Mutations in an antibody Fv modelled against a DUF3850 domain

The surface that the binder comes to cover spans several strands, part of a helix and neighbouring loops, and mixes charged side chains with hydrophobic ones. It belongs to a DUF3850 domain-containing protein from Eubacteriales. All structures and outcomes described here are predictions from a structural model, plausible but untested by experiment.

Target sequence: MKLHELKILPKFYEKVTSGEKRFEIRKDDRHFKVGDLIRLSEFDNDYTGRDCLFEIIYKLDGGNYGLEKGYCILSIKPYRTDTYLGLTR

Starting Fv: VH: QVQLVESGGGVVQPGRSLRLSCAASGFTVSSYNMHWVRQAPGKGLEWVAIITFVEAKKYYADSVKGRFTISRDNSKNTLHLQMNSLRAEDTAIYYCARMTNLVIRGITPYMIDVWGQGTTVTVSS VL: QSVLTQPPSVSEAPRQRVTISCSGSSSNSRHPSLNWYQQFPGKAPKLLIYYYNIRPSGVSDRFSGSKSGTSASLAISGLQSEDEAYYYCAAIHTIEGYAVFGGGTKLTVL

Folding the sequences together gives this model.
Amino acid sequence: MKLHELKILPKFYEKVTSGEKRFEIRKDDRHFKVGDLIRLSEFDNDYTGRDCLFEIIYKLDGGNYGLEKGYCILSIKPYRTDTYLGLTR
Amino acid sequence: QVQLVESGGGVVQPGRSLRLSCAASGFTVSSYNMHWVRQAPGKGLEWVAIITFVEAKKYYADSVKGRFTISRDNSKNTLHLQMNSLRAEDTAIYYCARMTNLVIRGITPYMIDVWGQGTTVTVSS
Amino acid sequence: QSVLTQPPSVSEAPRQRVTISCSGSSSNSRHPSLNWYQQFPGKAPKLLIYYYNIRPSGVSDRFSGSKSGTSASLAISGLQSEDEAYYYCAAIHTIEGYAVFGGGTKLTVL
């Protein structure tokens, strides 16, 4: 399991944390693997201070379906453990 | 119930070594970033070391780098701190601490959410 | 280099409101998460506020946190004698995950 550090625009940050956007399209320069973690850090000319951990649950390699070779689509879900702090709802 | 219990503190002479242990219950140590934090008598909290759950990366405060080694034993669910070449300024209560990685309200807050009660290390001649 | 500066002490009368400040050097490559811890003498620290202003379950609503520019504040309203303790702000550096603590503030209830 590896942790990958990636930047994301504020508009997409809102979409991935809300659950509306459940994927990332990235150049596969990091050798992403299913089971790895991604830290998506909100960035707009500088880091805003928000970031969120996601788990890669599926990877589609490029070269088919109109996706450029060397890119991949990553299905992601928020990284979660059962909360001790009672803040899940 | 989540708990951390430190042991292995004591009184030692400068230049000697000690090994601290931290027994975790109610959670798996290898699933969290784990820390050692110390507090000298009458002083504030000072971060000492971290071992990350991803890839077991280890980072140290400059004051202990090269002398202290953080590690974990996944089979015993314990965290450890090997302290070599101890100095008088290492005298402190040493706390074992867990950092949560939970996503809460669209953020990962990165907080130490569980502390042990500490074990006292006294380095004196 | 992240440094968190707190006043060494604050004091206030019972039932009043006190504010403890926490200011850091501006390292803007990453924005650390800022937390507050309460420590009674002889006891381990306890998480009081995380991510600037969120209270964990079981923490009284008399405690609140805020952020203003490069500073953060812990406010305690309705002061009680059991609030006498040391209060630490702490930040986590997101790249390496290490923690930085303020020097701590001793709260005295007059």

Numbering is sequential along each chain. Binder residues carry the prefix VH or VL, and unprefixed residues are the target's. Each variant is made from, and compared with, the best design so far, called the incumbent. The first incumbent is the starting Fv, which the model cannot place reliably on the target.

1. VL S29T, in CDR-L1, leaves the ranking essentially unchanged. Threonine keeps the hydroxyl and adds a methyl group, but the Fv still has no dependable position, and the mutation is not retained.

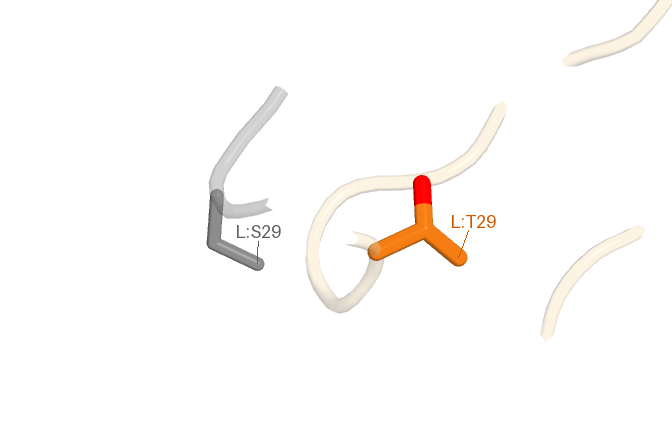
VL S29T, with the old binder overlaid on the new pose and no target residue near enough to draw; close-ups show old side chains in gray, new ones in orange and target residues in blue. The close-ups each come from a single predicted structure, whose polar contacts are dashed; a bond that most other predictions lack is treated as absent in the text.

2. With VH Y32S in CDR-H1 and VH V54F in CDR-H2, the variant ranks lower. One loop loses an aromatic ring and the other gains one, but neither design docks convincingly, so contacts offer no explanation.

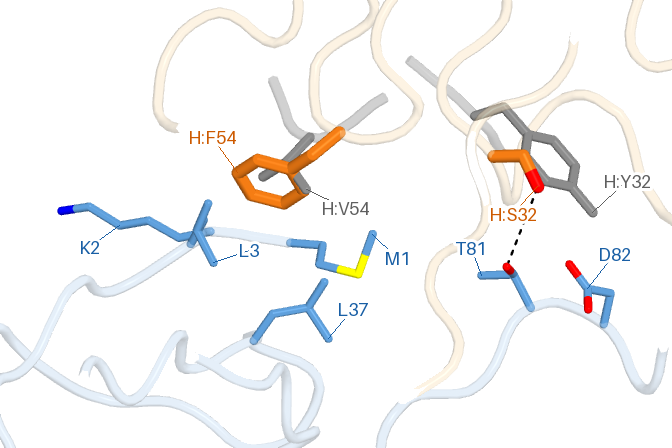
VH Y32S and VH V54F with target M1, K2, L3, L37, T81 and D82.

3. VH N101Y, in CDR-H3, also ranks lower. A small amide gives way to a bulky phenol, and the placement of the Fv stays uncertain.

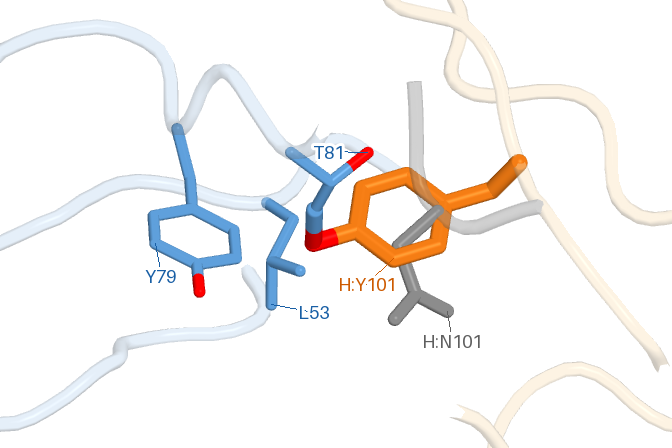
VH N101Y with target L53, Y79 and T81.

4. Combining VH V54G, VH N101R, VH Y110G and VL S29T lowers the rank. Two new glycines may loosen CDR-H2 and CDR-H3, although without a reliable complex this is conjecture.

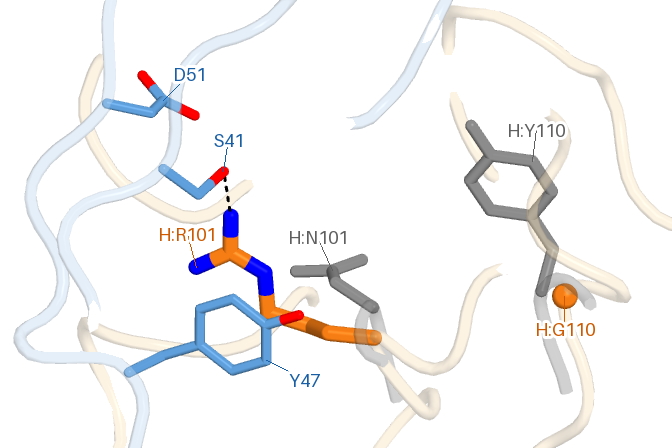
VH N101R and VH Y110G with target S41, Y47 and D51, the old binder overlaid on the new pose.

5. The variant bearing VH Y32T, VH F53I, VH T108S and VL R30M ranks below the incumbent. It gives up two aromatic rings and a positive charge across four loops, and again no trustworthy interface emerges.

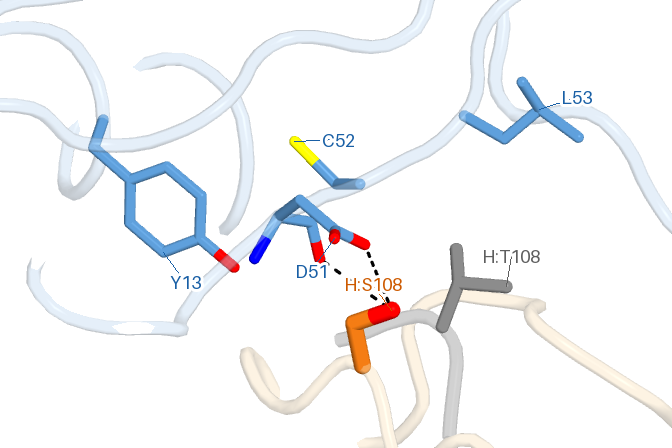
VH T108S with target Y13, D51, C52 and L53.

6. VH F53G together with VL T94L ranks lower. CDR-H2 sheds a ring while CDR-L3 becomes more hydrophobic. The docking remains unresolved, and the starting Fv stays the incumbent.

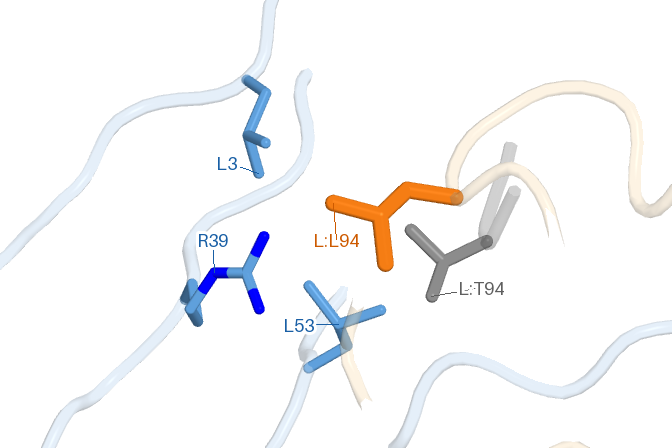
VL T94L with target L3, R39 and L53, the old binder overlaid on the new pose.

7. VH T100G and VH I107T, both in CDR-H3, rank higher as a pair and are carried forward. The Fv now adopts a defined position. VH T107 lies against R50 and hydrogen-bonds to the backbone of D51, which the isoleucine side chain could not do. VH G100 makes no lasting contact but may let the loop bend more freely, so the credit cannot be divided.

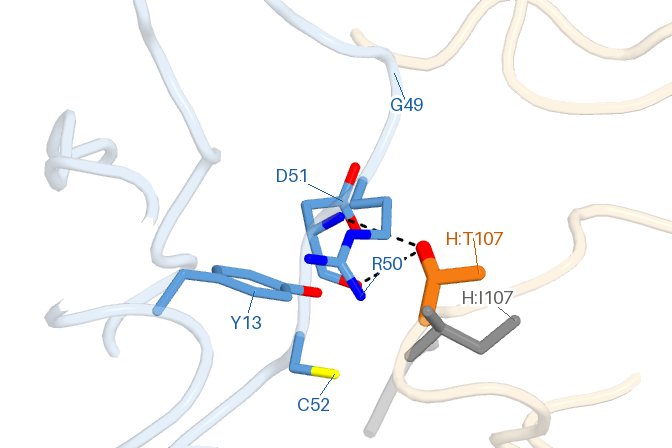
VH I107T with target Y13, G49, R50, D51 and C52.

8. VH G106R ranks higher and becomes the incumbent. The glycine offered only a backbone hydrogen bond to Y13. Arginine keeps that bond, forms a salt bridge with E14, hydrogen-bonds to the E14 backbone and rests along T17 and S18. A long, positive side chain appears well matched to this acidic, polar stretch of helix, though the pose also shifts.

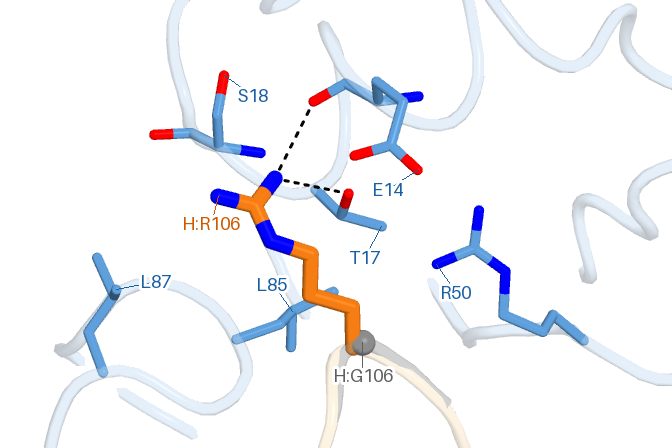
VH G106R with target E14, T17, S18, R50, L85 and L87.

9. The set VH F53R, VH R106G, VL S29T and VL S33T ranks far lower. The defined pose disappears, including the helix contacts of VH R106 and the fit of VH F53 against L37, L53 and Y79. Neither VL serine held the target. Because VH G106 supported a pose earlier, a charge entering that hydrophobic patch is a plausible further cause, though it is not tested alone.

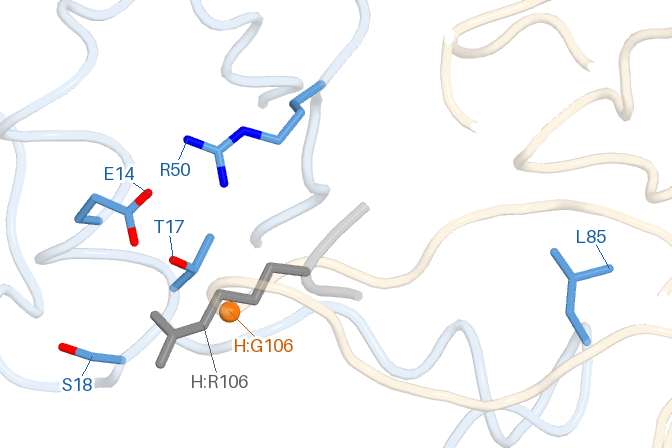
VH R106G with target E14, T17, S18, R50 and L85.

10. Pairing VH R98N in CDR-H3 with VL N53D in CDR-L2 sends the rank far lower. Neither original residue touches the target consistently, yet the Fv can no longer be placed. Both mutations make the binder more negative, but the contacts do not explain the result.

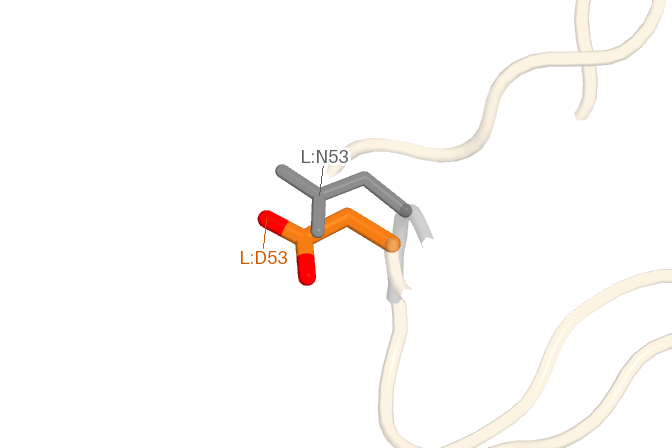
VL N53D, with the variant overlaid on the earlier pose and no target residue near enough to draw.

11. VH N101R with VH T108P ranks far lower. VH N101 only grazed R80, whereas VH T108 bonded to the backbone of D51 through both its main chain and its hydroxyl. Proline has neither an amide hydrogen nor a hydroxyl, and the new arginine could repel R80. Either might account for the loss of a dependable pose.

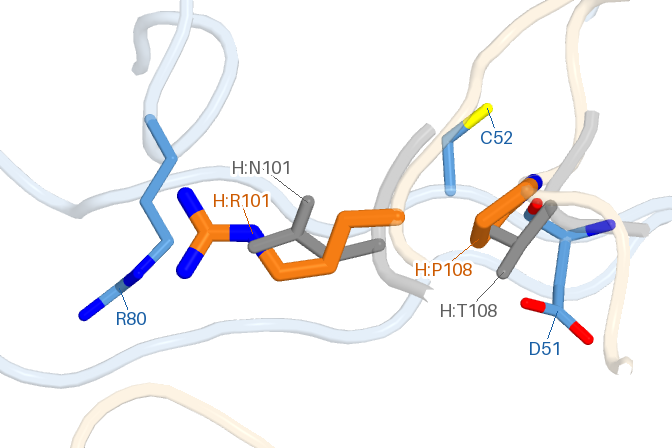
VH N101R and VH T108P with target D51, C52 and R80, the variant overlaid on the earlier pose.

12. On its own, VH R106I ranks far lower. Isoleucine cannot replace arginine's salt bridge or side-chain hydrogen bond to E14, and the docking becomes uncertain. Since glycine permitted a pose here, the branched, nonpolar side chain probably also fits poorly beside the helix.

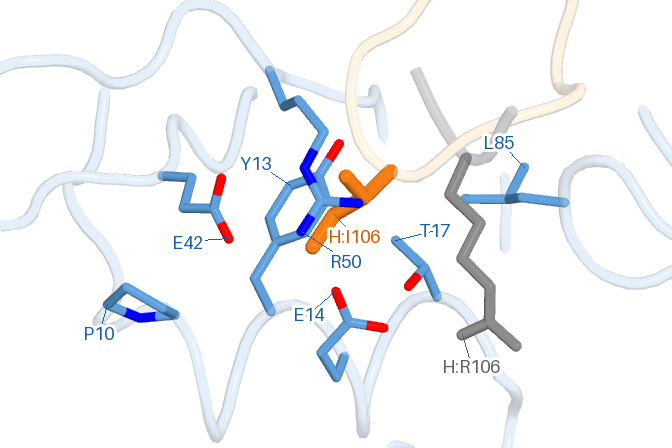
VH R106I with target P10, Y13, E14, T17, E42, R50 and L85, the variant overlaid on the earlier pose.

13. A lower rank follows VH E55G in CDR-H2. The glutamate lay against K2 and hydrogen-bonded to the backbone of L3. Glycine does neither and the pose shifts, suggesting that this side chain helps tether the Fv to the target's first strand.

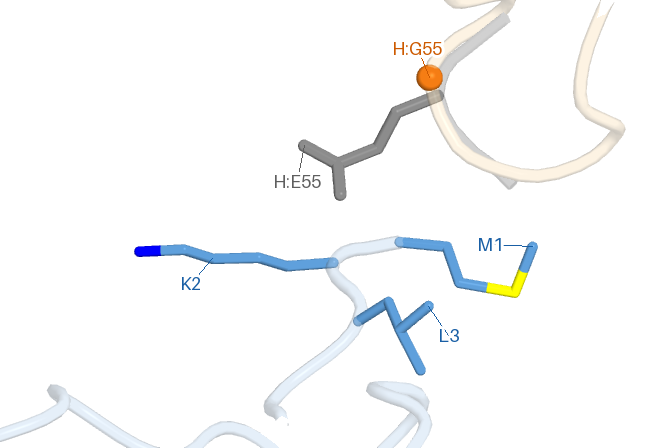
VH E55G with target M1, K2 and L3.

14. VH M99E, VH T108M, VL N53D and VL T94S together rank far higher, and all are carried forward. VH M108 keeps the main-chain bond to D51 but loses the one made by threonine's hydroxyl, which thus appears dispensable. VL S94 gives up a marginal contact with R39, and VH 99 and VL 53 have no persistent contact before or after. These contacts do not explain the gain, and no single mutation can claim it.

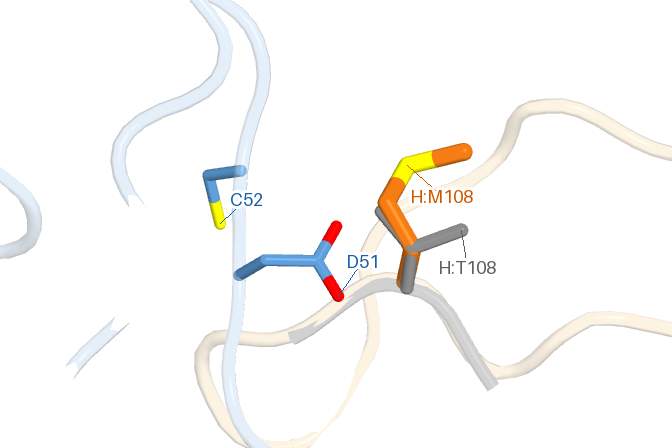
VH T108M with target D51 and C52.

15. VL R30L, in CDR-L1, ranks far lower than the new incumbent. The arginine formed a salt bridge with E5, hydrogen-bonded to S41 and leaned on Y47, and leucine keeps none of this. The site evidently calls for the reach and charged tip that leucine lacks.

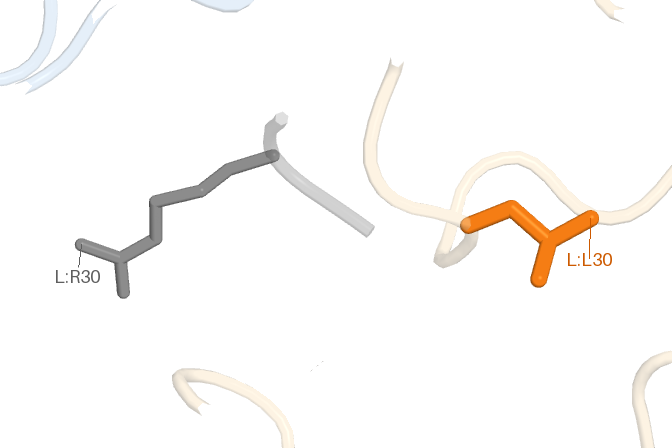
VL R30L, with the old binder overlaid on the new pose and no target residue near enough to draw.

16. The CDR-L2 mutation VL I54N ranks lower. Neither side chain engages the target steadily. Elsewhere, VH V2 meets Y84 and VL H31 gains a hydrogen bond to D51, while VL P32 leaves G49. The cost is presumably indirect, and the added contacts do not offset it.

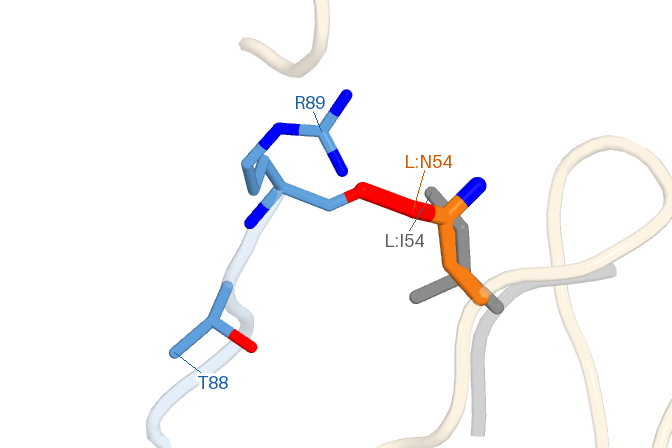
VL I54N with target T88 and R89.

17. VH R98N, this time alone, ranks lower. The asparagine brushes L85, where arginine had no regular contact, and new contacts join VH M108 to L53, VL R30 to Y47 by a hydrogen bond, and VL H31 to D51. These gains do not explain the decline; arginine may instead support the base of CDR-H3. Both mutations of variant 10 are now present, yet a pose survives, so their effect seems to depend on the surrounding sequence.

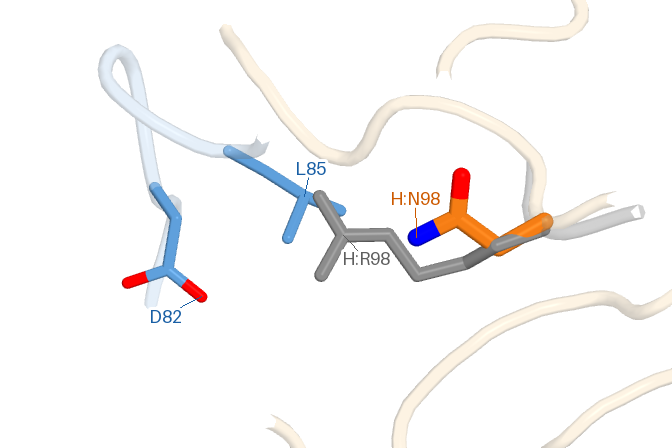
VH R98N with target D82 and L85.

18. With VH N101S, VH L102P, VH V103S and VL R30G, the variant ranks far lower. In the incumbent, VH N101 sits against T81 and bonds to the D82 backbone, VH V103 covers C52, and VH L102 has no stable contact. The variant has no reliable placement. Removing VL R30 from E5, S41 and Y47 was already costly in variant 15, and remodelling CDR-H3 may compound the damage.

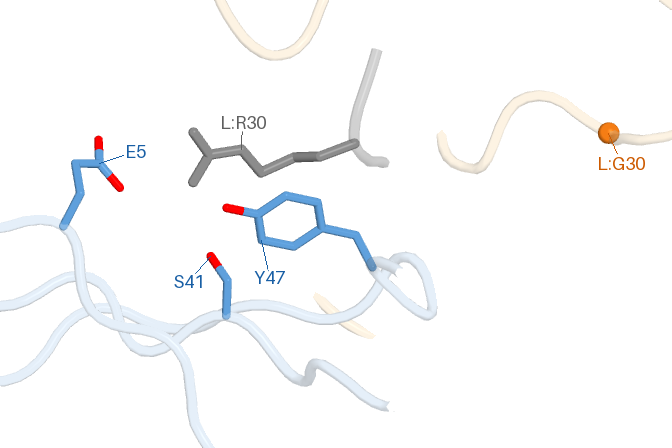
VL R30G with target E5, S41 and Y47, the variant overlaid on the earlier pose.

The best design overall is variant 14, which ranks far higher than the starting Fv and has a confidently predicted interface. It carries VH M99E, T100G, G106R, I107T and T108M, with VL N53D and T94S.

Final Fv: VH: QVQLVESGGGVVQPGRSLRLSCAASGFTVSSYNMHWVRQAPGKGLEWVAIITFVEAKKYYADSVKGRFTISRDNSKNTLHLQMNSLRAEDTAIYYCAREGNLVIRRTMPYMIDVWGQGTTVTVSS VL: QSVLTQPPSVSEAPRQRVTISCSGSSSNSRHPSLNWYQQFPGKAPKLLIYYYDIRPSGVSDRFSGSKSGTSASLAISGLQSEDEAYYYCAAIHSIEGYAVFGGGTKLTVL

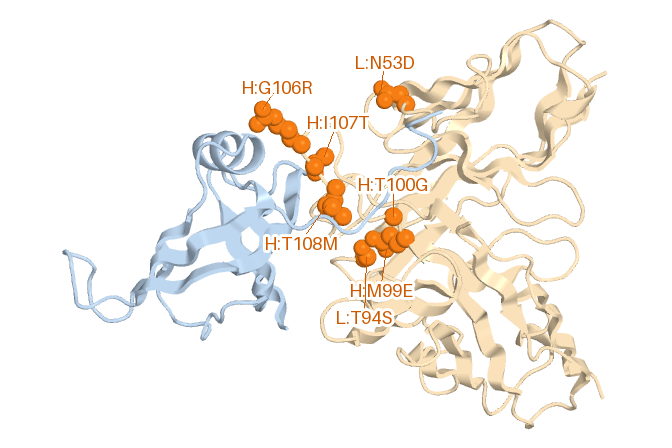
The final complex, with the target in pale blue, the binder in pale orange and side chains that differ from the start as orange spheres.

Against this target, the predictions most clearly favor two arginines, VH R106 facing E14 on the helix and VL R30 reaching E5, S41 and Y47. Single mutations also support keeping VH E55 beside K2 and L3. With less direct evidence, they favor a small hydroxyl-bearing residue at VH 107 and an unhindered main chain at VH 108, both bonding to the D51 backbone, and an aromatic ring at VH 53 over L37, L53 and Y79. The modelled interface also uses hydrogen-bonding side chains, VH Y32 and VH N101 at D82 and VH Y110 at D51, and aliphatic ones, VH V54 at the N-terminus and VH V103 at C52.

The predictions disfavor aliphatic replacements for either arginine and glycine at VH 55, and they cast suspicion on proline at VH 108 and a charge at VH 53. They also favor retaining VH R98 and VL I54, which appear to matter without holding the target directly.